Designing a minibinder against a DUF6036 domain-containing protein

Our target was a DUF6036 domain-containing protein from Pseudomonadota, and the sequence used here may be just one domain of it.

Target sequence: MNREQLHALLGKAKARIAHAEFVIVGSLAILGAVKQPPNTMVTSIDVDAFLKNDPKRTGELAEALGQGSAFEDEFGYYLDPVSPNLPSFPEGWRGRLTLLDFGDVKAFFVDPNDVAVSKYIRGEDRDLRWLRAGLQAGLLDMTIIEHRIASAPALDGELDAARKRMARHKKRLKLA

We began with a helical minibinder of 63 residues.

Starting binder: SEAVYRKARENPEFAEYIREMVDYYVKRARRDGDPDITPEEMLERILTKSPSIVRRWFREYGQ

The predicted pose of the binder on its target:
């Protein structure tokens, strides 16, 4: 996925609801940091987002633009409404958003290192692939991730598991 | 723990937020090898073993 596809989806969303400001979370948040990230970081067809100023209404867009919608049937990607209560972003994440102003809509992207903290805690195989690609490309900073993960909400044992994943990546990628 | 229960009794919206968060953590724990965990057991686990989650609940609820 790319910025033009994201813009097209958000424009359709604005046309259906009285909101033009969106927060982009998940894998596609990397589009806020760089125009052309590695393809392995943007293979996702689900755009994880919420309405910045009325997040509870984001789910209203799911029929028209979500998984199984006519939009997905035509274009091959879709809006995935996400609660801003996603549990694993570190403290201060709301103050680190990157704005991309498309003119008609505004996209606010979660910082890639905050997304990385959440992905290390979840630790699914697709998360680990995204993390390796970002570290190899210099788009993620392991030192920042290590500092931030301490404030992320986690179940007992999850932080230890995440730190083991981080240590394995440091060793295999020869990071300092 | 008492602060969480007190706030939930006094604030129906906080109680709903806690239920949503507990349901999310139940799904995650079931993925990670506890298929039979109940919402009540998850809440007790969080309150006793996951202070970072409890701190987020109080920090984030009013935002």
């Amino acid at each position: 996925m790319n910025r033009e596809q994201l813009h097209a989806l958000l424009g359709k969303a604005k046309a259906r609801i009285a909101h033009a400001e969106f927060v982009i979370v998940g894998s596609l948040a990397i589009l806020g940091a760089v125009k052309q990230p590695p393809n392995t970081m943007v293979t996702s067809i689900d755009v994880d987002a919420f309405l910045k100023n009325d997040p509870k209404r984001t789910g209203e867009l799911a029929e028209a633009l979500g998984q199984g919608s006519a939009f997905e049937d035509e274009f091959g990607y879709y809006l995935d409404p996400v609660s801003p209560n996603l549990p694993s972003f570190p403290e201060g994440w709301r103050g680190r958003l990157t704005l991309l102003d498309f003119g008609d809509v505004k996209a606010f992207f979660v910082d890639p290192n905050d997304v990385a903290v959440s992905k290390y805690i979840r630790g699914e195989d697709r998360d680990l692939r995204w993390l390796r690609a970002g570290l190899q490309a210099g788009l993620l900073d392991m030192t920042i991730i290590e500092h931030r993960i301490a404030s992320a909400p986690a179940l007992d044992g999850e932080l230890d598991a995440a730190r083991k994943r981080m240590a394995r990546h440091k060793k295999r990628l020869k990071l300092a | 723990s008492e602060a969480v229960y007190r706030k939930a009794r006094e604030n129906p919206e906080f109680a709903e937020y806690i239920r949503e968060m507990v349901d999310y953590y139940v799904k995650r724990a079931r993925r990670d090898g506890d298929p039979d965990i109940t919402p009540e057991e998850m809440l007790e686990r969080i309150l006793t073993k996951s202070p970072s989650i409890v701190r987020r609940w109080f920090r984030e609820y009013g935002q």

Every structure and every effect on binding that follows was computed, and none was measured.

The site centred on a loop of the target running through Pro153, Ala154, Leu155 and Asp156, which offered nonpolar side chains, accessible backbone and a negative charge. Nearby lay another target loop carrying Asn85, along with the charged Glu91, Arg94, Glu124 and Glu158. The binder met this surface with its second, third and fourth helices. Each mutant was made from, and compared with, the best design up to that point, which we will call the parent sequence.

1. With aspartate in place of Glu13, in the binder's second helix, predicted affinity was essentially unchanged. Neither residue kept up any contact with the target. The edit shortened the side chain while preserving its charge, and the interface had little reason to notice. The starting binder remained the parent sequence.

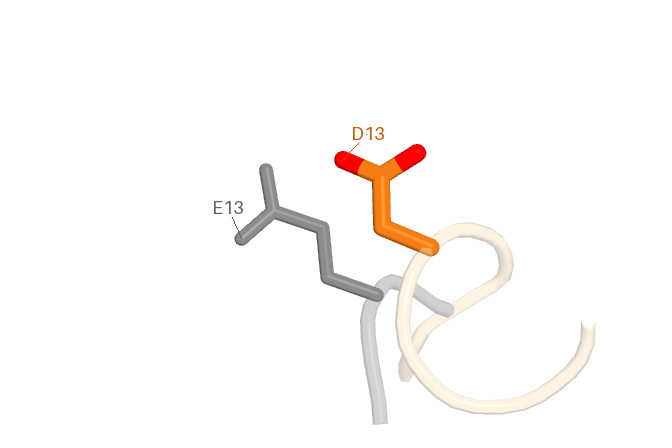
Aspartate in place of Glu13, with the old side chain gray and the new one orange; target residues, blue in these close-ups, are too distant to appear here. In every panel, a dashed line is a polar contact in that particular model; the text counts only contacts that most of the models share.

2. This mutant combined tyrosine in place of Met42, aspartate in place of Ser50 and arginine in place of Gln63. It was expected to reduce affinity and was set aside. In the parent sequence, Met42 on the third helix rested against the target's Leu155, Ser50 in the following loop hydrogen-bonded to the backbone of the target's Asp156, and the terminal Gln63 grazed the target's Arg94. The mutant could not be placed reliably on the target. Bringing aspartate near aspartate, or arginine near arginine, may have caused repulsion, and tyrosine may have fitted poorly, but we could not separate these possibilities.

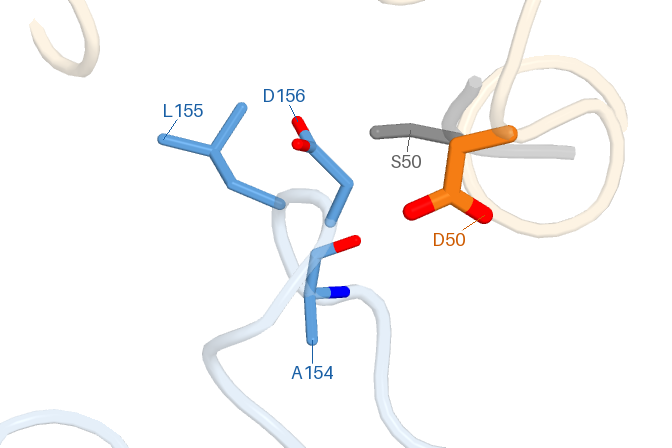
Aspartate in place of Ser50, overlaid on the parent's pose beside the target's Ala154, Leu155 and Asp156.

3. Tyrosine in place of Glu60 made the modelled interaction weaker. This glutamate, on the fourth helix, had formed a salt bridge with the target's Arg94, and without it no dependable binding arrangement emerged. A bulky, neutral ring cannot supply the opposite charge, so the lost ion pair was a plausible cause. We kept Glu60.

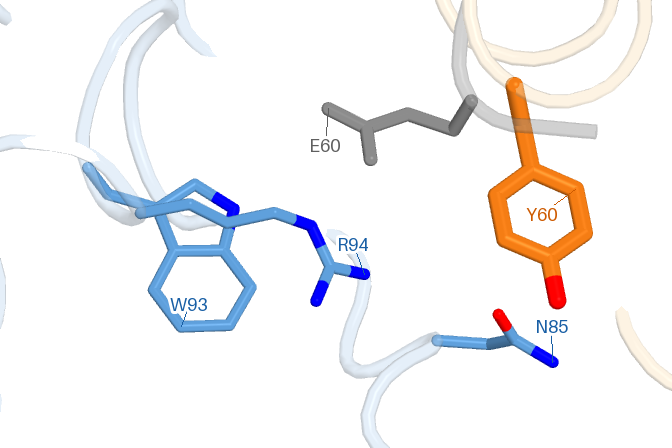
Tyrosine in place of Glu60, overlaid on the parent's pose near the target's Asn85, Trp93 and Arg94.

4. For isoleucine in place of Tyr25, in the second helix, the prediction was about the same affinity. Both side chains leaned on the target's Leu155, but the binder shifted. Its Glu13 gained a salt bridge to the target's Lys56, and its Glu20 gained hydrogen bonds to the target's Ser83 and Asn85. Meanwhile, the binder's Arg45 lost its salt bridge to Asp156, Lys49 left that same target residue, and Ile46 left Leu155. The gains and losses apparently cancelled, and the edit was not retained.

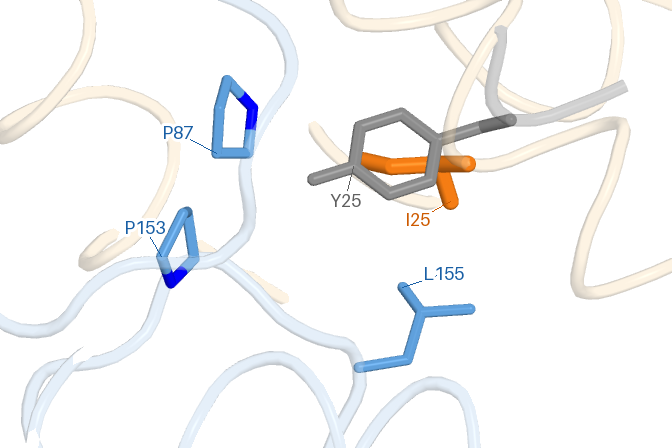
Isoleucine in place of Tyr25, with the target's Pro87, Pro153 and Leu155.

5. Isoleucine in place of Arg56, in the fourth helix, left the modelled interaction about as strong as before. The arginine had hydrogen-bonded to the target backbone at Asn85 and Pro87 and lain against Asn85 and Pro153. Isoleucine kept only the Pro153 contact, while the binder's Glu60 came to rest on Asn85. Those hydrogen bonds were evidently replaceable, though the parent sequence stayed as it was.

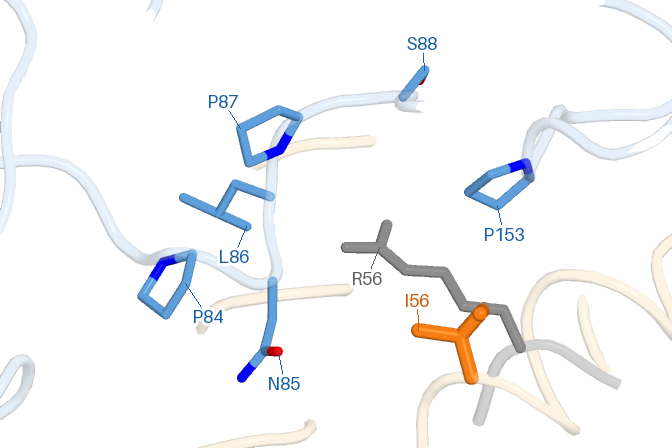
Isoleucine in place of Arg56, with the target's Pro84 to Ser88 stretch and Pro153.

6. Methionine in place of Ile46 was expected to reduce affinity. From the third helix, the isoleucine had pressed against the target's Leu155, whereas the mutant found no convincing position on the target. Both residues are hydrophobic, so shape may have mattered, with a long, flexible chain substituting poorly for a compact, branched one. Ile46 stayed.

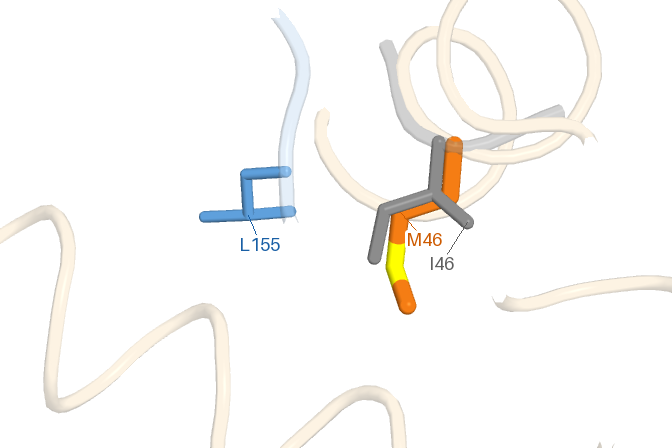
Methionine in place of Ile46, overlaid on the parent's pose next to the target's Leu155.

7. With alanine in place of Arg56, the modelled interaction got much stronger. Like isoleucine, alanine retained only the contact with the target's Pro153, but its neighbours found new partners. The binder's Ser52 and Arg59 gained hydrogen bonds to the target backbone at Ala152 and Ser151, respectively, and its Gln63 settled against the target's Arg94. In exchange, the binder's Arg31 lost its salt bridge to the target's Glu124, and Met42 and Ile46 came away from the target's Leu155. Since isoleucine had brought no gain, removing the charge seemed insufficient as an explanation. More likely, a very small side chain let the fourth helix seat itself better. This mutant became the parent sequence.

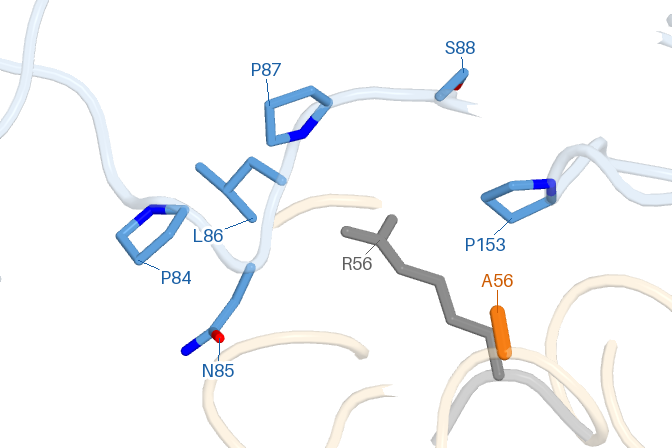
Alanine in place of Arg56, with the target's Pro84 to Ser88 stretch and Pro153.

8. Valine in place of Met21 weakened the modelled interaction. Methionine had reached from the second helix to lie against the target's Asn85 and Leu86, which the shorter valine only brushed. The binder's Glu20 gained a hydrogen bond to the target's Ser83, and Arg45 met the target's Leu155, but the recently acquired links from Ser52 to Ala152 and from Gln63 to Arg94 disappeared. Reduced reach may have contributed, as may valine's poor suitability for helices. We kept the methionine.

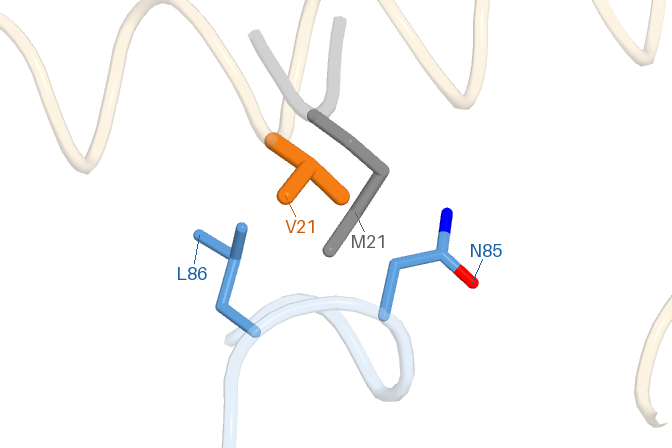
Valine in place of Met21, with the target's Asn85 and Leu86.

9. Proline in place of Lys27, glutamine in place of Tyr61 and alanine in place of Gly62 were together expected to enhance affinity. None of these positions, in the second and fourth helices, made lasting contact with the target before or after. Elsewhere, the binder's Glu16 gained a salt bridge to the target's Lys56, and its Glu20 hydrogen-bonded to the target's Ser83 and lay against Leu86. The links from Ser52 to Ala152 and from Gln63 to Arg94 were lost. Proline can bend a helix and alanine supports one better than glycine, so the effect may have come through the binder's shape. No single edit could be credited, and all three entered the parent sequence.

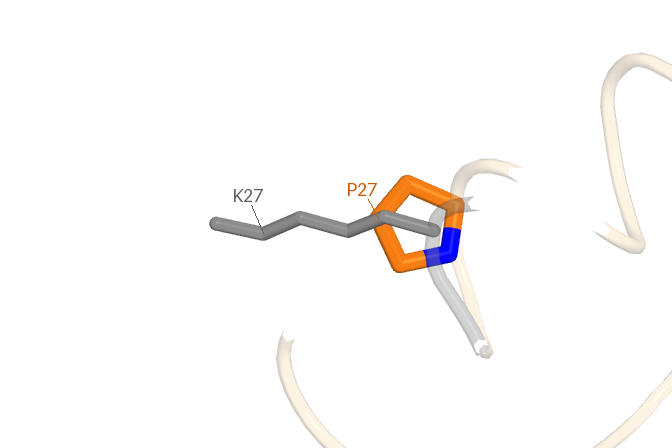
Proline in place of Lys27, with the old binder overlaid on the new pose and no target residue near enough to show.

10. Leucine in place of Ala8, in the first helix, strengthened the modelled interaction. Neither residue engaged the target, so the contacts did not explain the gain. A larger hydrophobic side chain might have improved the binder's internal packing, but that was conjecture. Leu8 was carried forward.

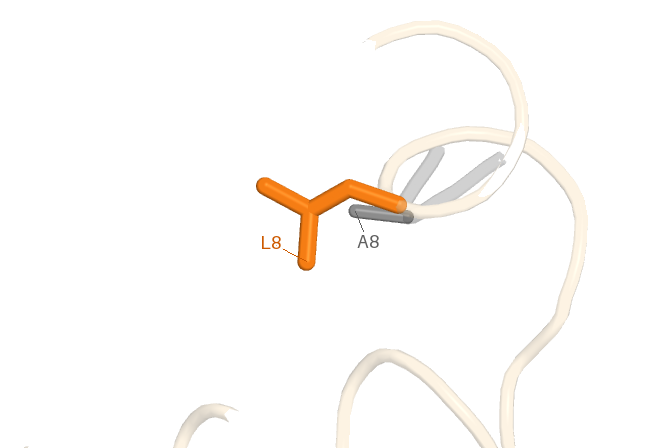
Leucine in place of Ala8, with no target residue close enough to draw.

11. Methionine in place of Ser52 was expected to reduce affinity sharply. The serine, at the start of the fourth helix, had hydrogen-bonded to the backbone of the target's Ala154, and the mutant had no trustworthy docked structure. Methionine lacks the hydroxyl and needs considerably more room, so it probably suited this close approach to the target's backbone poorly. The serine was retained.

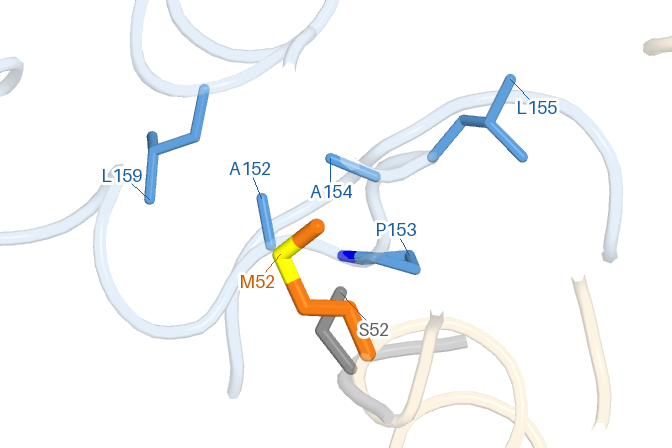
Methionine in place of Ser52, overlaid on the parent's pose beside the target's Ala152 to Leu155 and Leu159.

12. With alanine in place of Glu13, valine in place of Met21 and glycine in place of Glu41, the modelled interaction got weaker. Binder positions 13 and 41 had no persistent target contact in either design. The binder docked differently, however, and where Met21 had lain against the target's Asn85 and Leu86, valine only skimmed the target's Val34, Gly138 and Leu139. Valine had been unfavorable alone in an earlier parent, which made it a suspect, although glycine could also have loosened the third helix. None of these edits was kept.

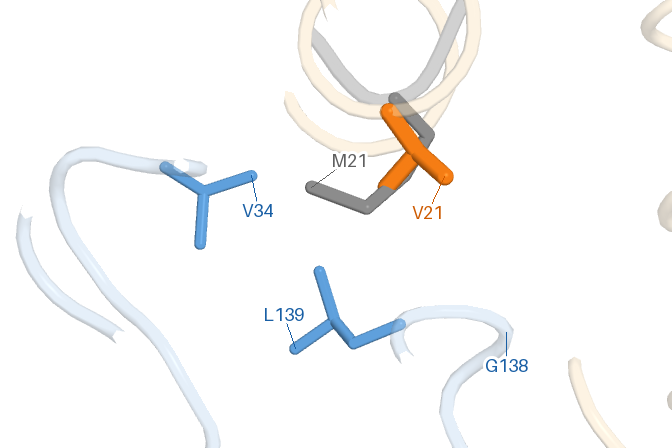
Valine in place of Met21, with the old binder overlaid on the new pose near the target's Val34, Gly138 and Leu139.

13. On its own, alanine in place of Glu13 made no appreciable difference to predicted affinity. Both residues stayed clear of the target. This suggested that the previous mutant's loss owed more to its other edits, and that position 13 needed no particular charge. The parent sequence was left alone.

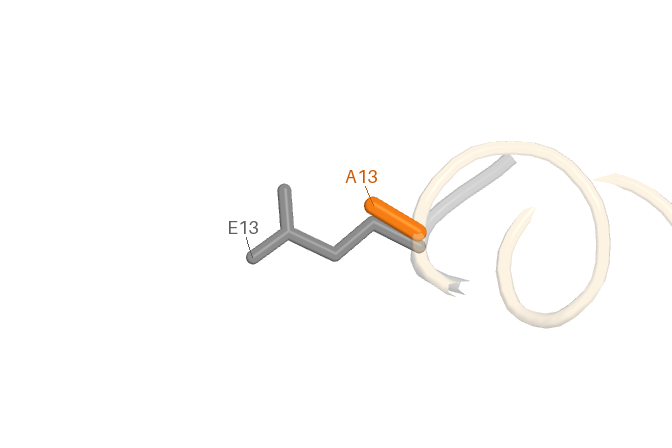
Alanine in place of Glu13, with no target residue within drawing range.

14. Predicted affinity also held steady with asparagine in place of Asp34. This position, in the loop between the second and third helices, had no sustained target contact with either residue. Removing a charge there while preserving the shape offered no evident advantage, and Asp34 stayed.

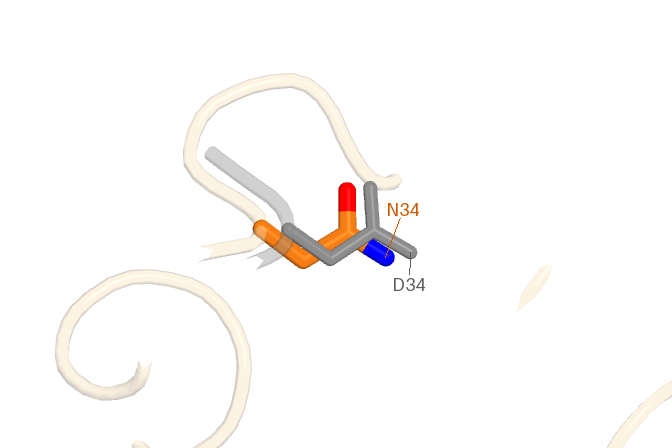
Asparagine in place of Asp34, with no target residue nearby to show.

15. Leucine in place of Met21 was expected to leave affinity much as it was. Leucine touched the target's Asn85 and Leu86 only lightly, where methionine had fitted snugly. The binder's Arg28 gained a salt bridge to the target's Glu124, while its Ile53 lost touch with the target's Leu155. Because leucine and valine both loosened the contact at position 21, looseness alone could not explain valine's penalty. Leucine's greater size or stronger preference for helices may have made the difference. Met21 remained.

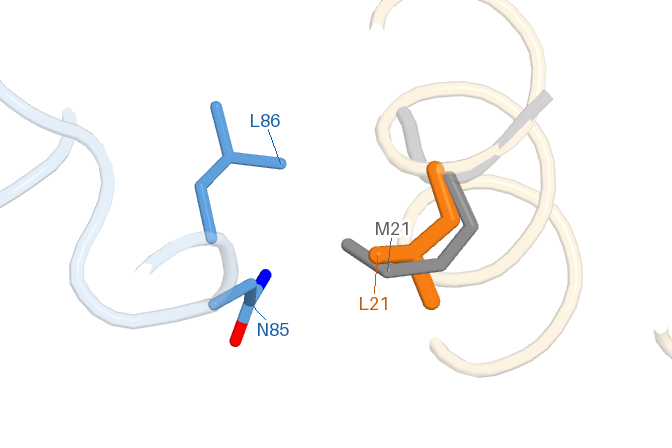
Leucine in place of Met21, with the target's Asn85 and Leu86.

16. Lysine in place of Arg28, phenylalanine in place of Met42 and methionine in place of Ile53 together made the modelled interaction far weaker. In the parent sequence, Arg28 lay along the target's Arg122, hydrogen-bonded to its backbone and formed a salt bridge with the target's Glu158. Met42 touched the target's Leu155, and Ile53 covered Pro153, Ala154 and Leu155. No reliable complex emerged for the mutant. Lysine keeps the charge but lacks arginine's broad hydrogen-bonding group, and the other edits reshaped the nonpolar surface facing Leu155. Any of them could have been responsible, and all were set aside.

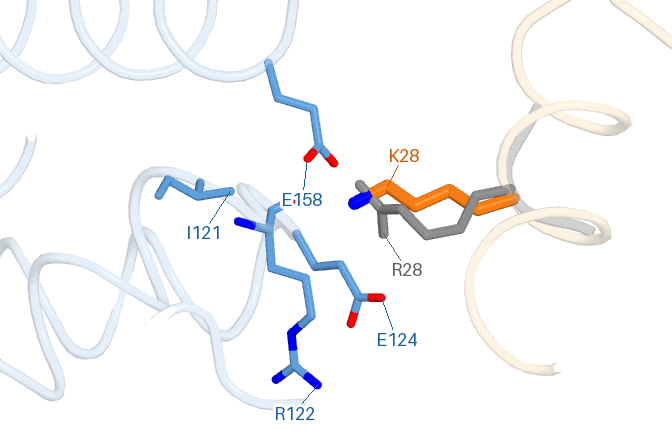
Lysine in place of Arg28, overlaid on the parent's pose near the target's Ile121, Arg122, Glu124 and Glu158.

The best design overall was therefore mutant 10, carrying Leu8, Pro27, Ala56, Gln61 and Ala62. Its interface was modelled with confidence, and its predicted binding was much stronger than that of the starting binder.

Final binder: SEAVYRKLRENPEFAEYIREMVDYYVPRARRDGDPDITPEEMLERILTKSPSIVRAWFREQAQ

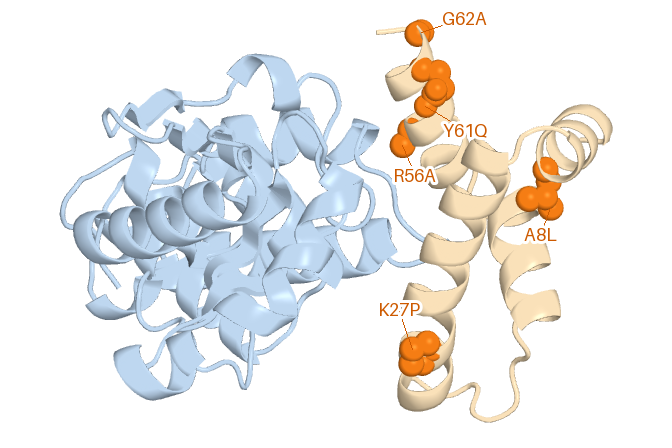
The whole final complex, with the target pale blue, the binder pale orange and the side chains that differ from the start as orange spheres.

So what did this target want from a binder? The predictions favored nonpolar cover for the target's Pro153 to Leu155, supplied by the binder's Tyr25, Met42 and Ile53, with a very small residue at position 56 against Pro153. They favored small hydroxyl side chains at binder positions 50 and 52, which hydrogen-bonded to the backbone of that same loop, although only Ser52 was tested alone.

Around this centre, the preferred design matched charges, pairing the binder's Arg28 with the target's Glu158, Arg45 with Asp156, and Glu60 with Arg94, while the binder's Arg59 reached the target's backbone at Ser151. On the flank, the binder's Tyr17, Glu20, Met21 and Tyr24 met the target's Ser83 to Leu86 stretch, with methionine or leucine acceptable at position 21.

The predictions argued against methionine at binder positions 46 and 52, valine at 21 and tyrosine at 60. Aromatic residues at 42 and aspartate at 50 deserved caution, though they appeared only in combinations. Away from the interface, the predictions were indifferent to the edits tried alone at 13 and 34, but favored leucine at 8 and the combination of Pro27, Gln61 and Ala62, so positions that never touched the target were still worth exploring.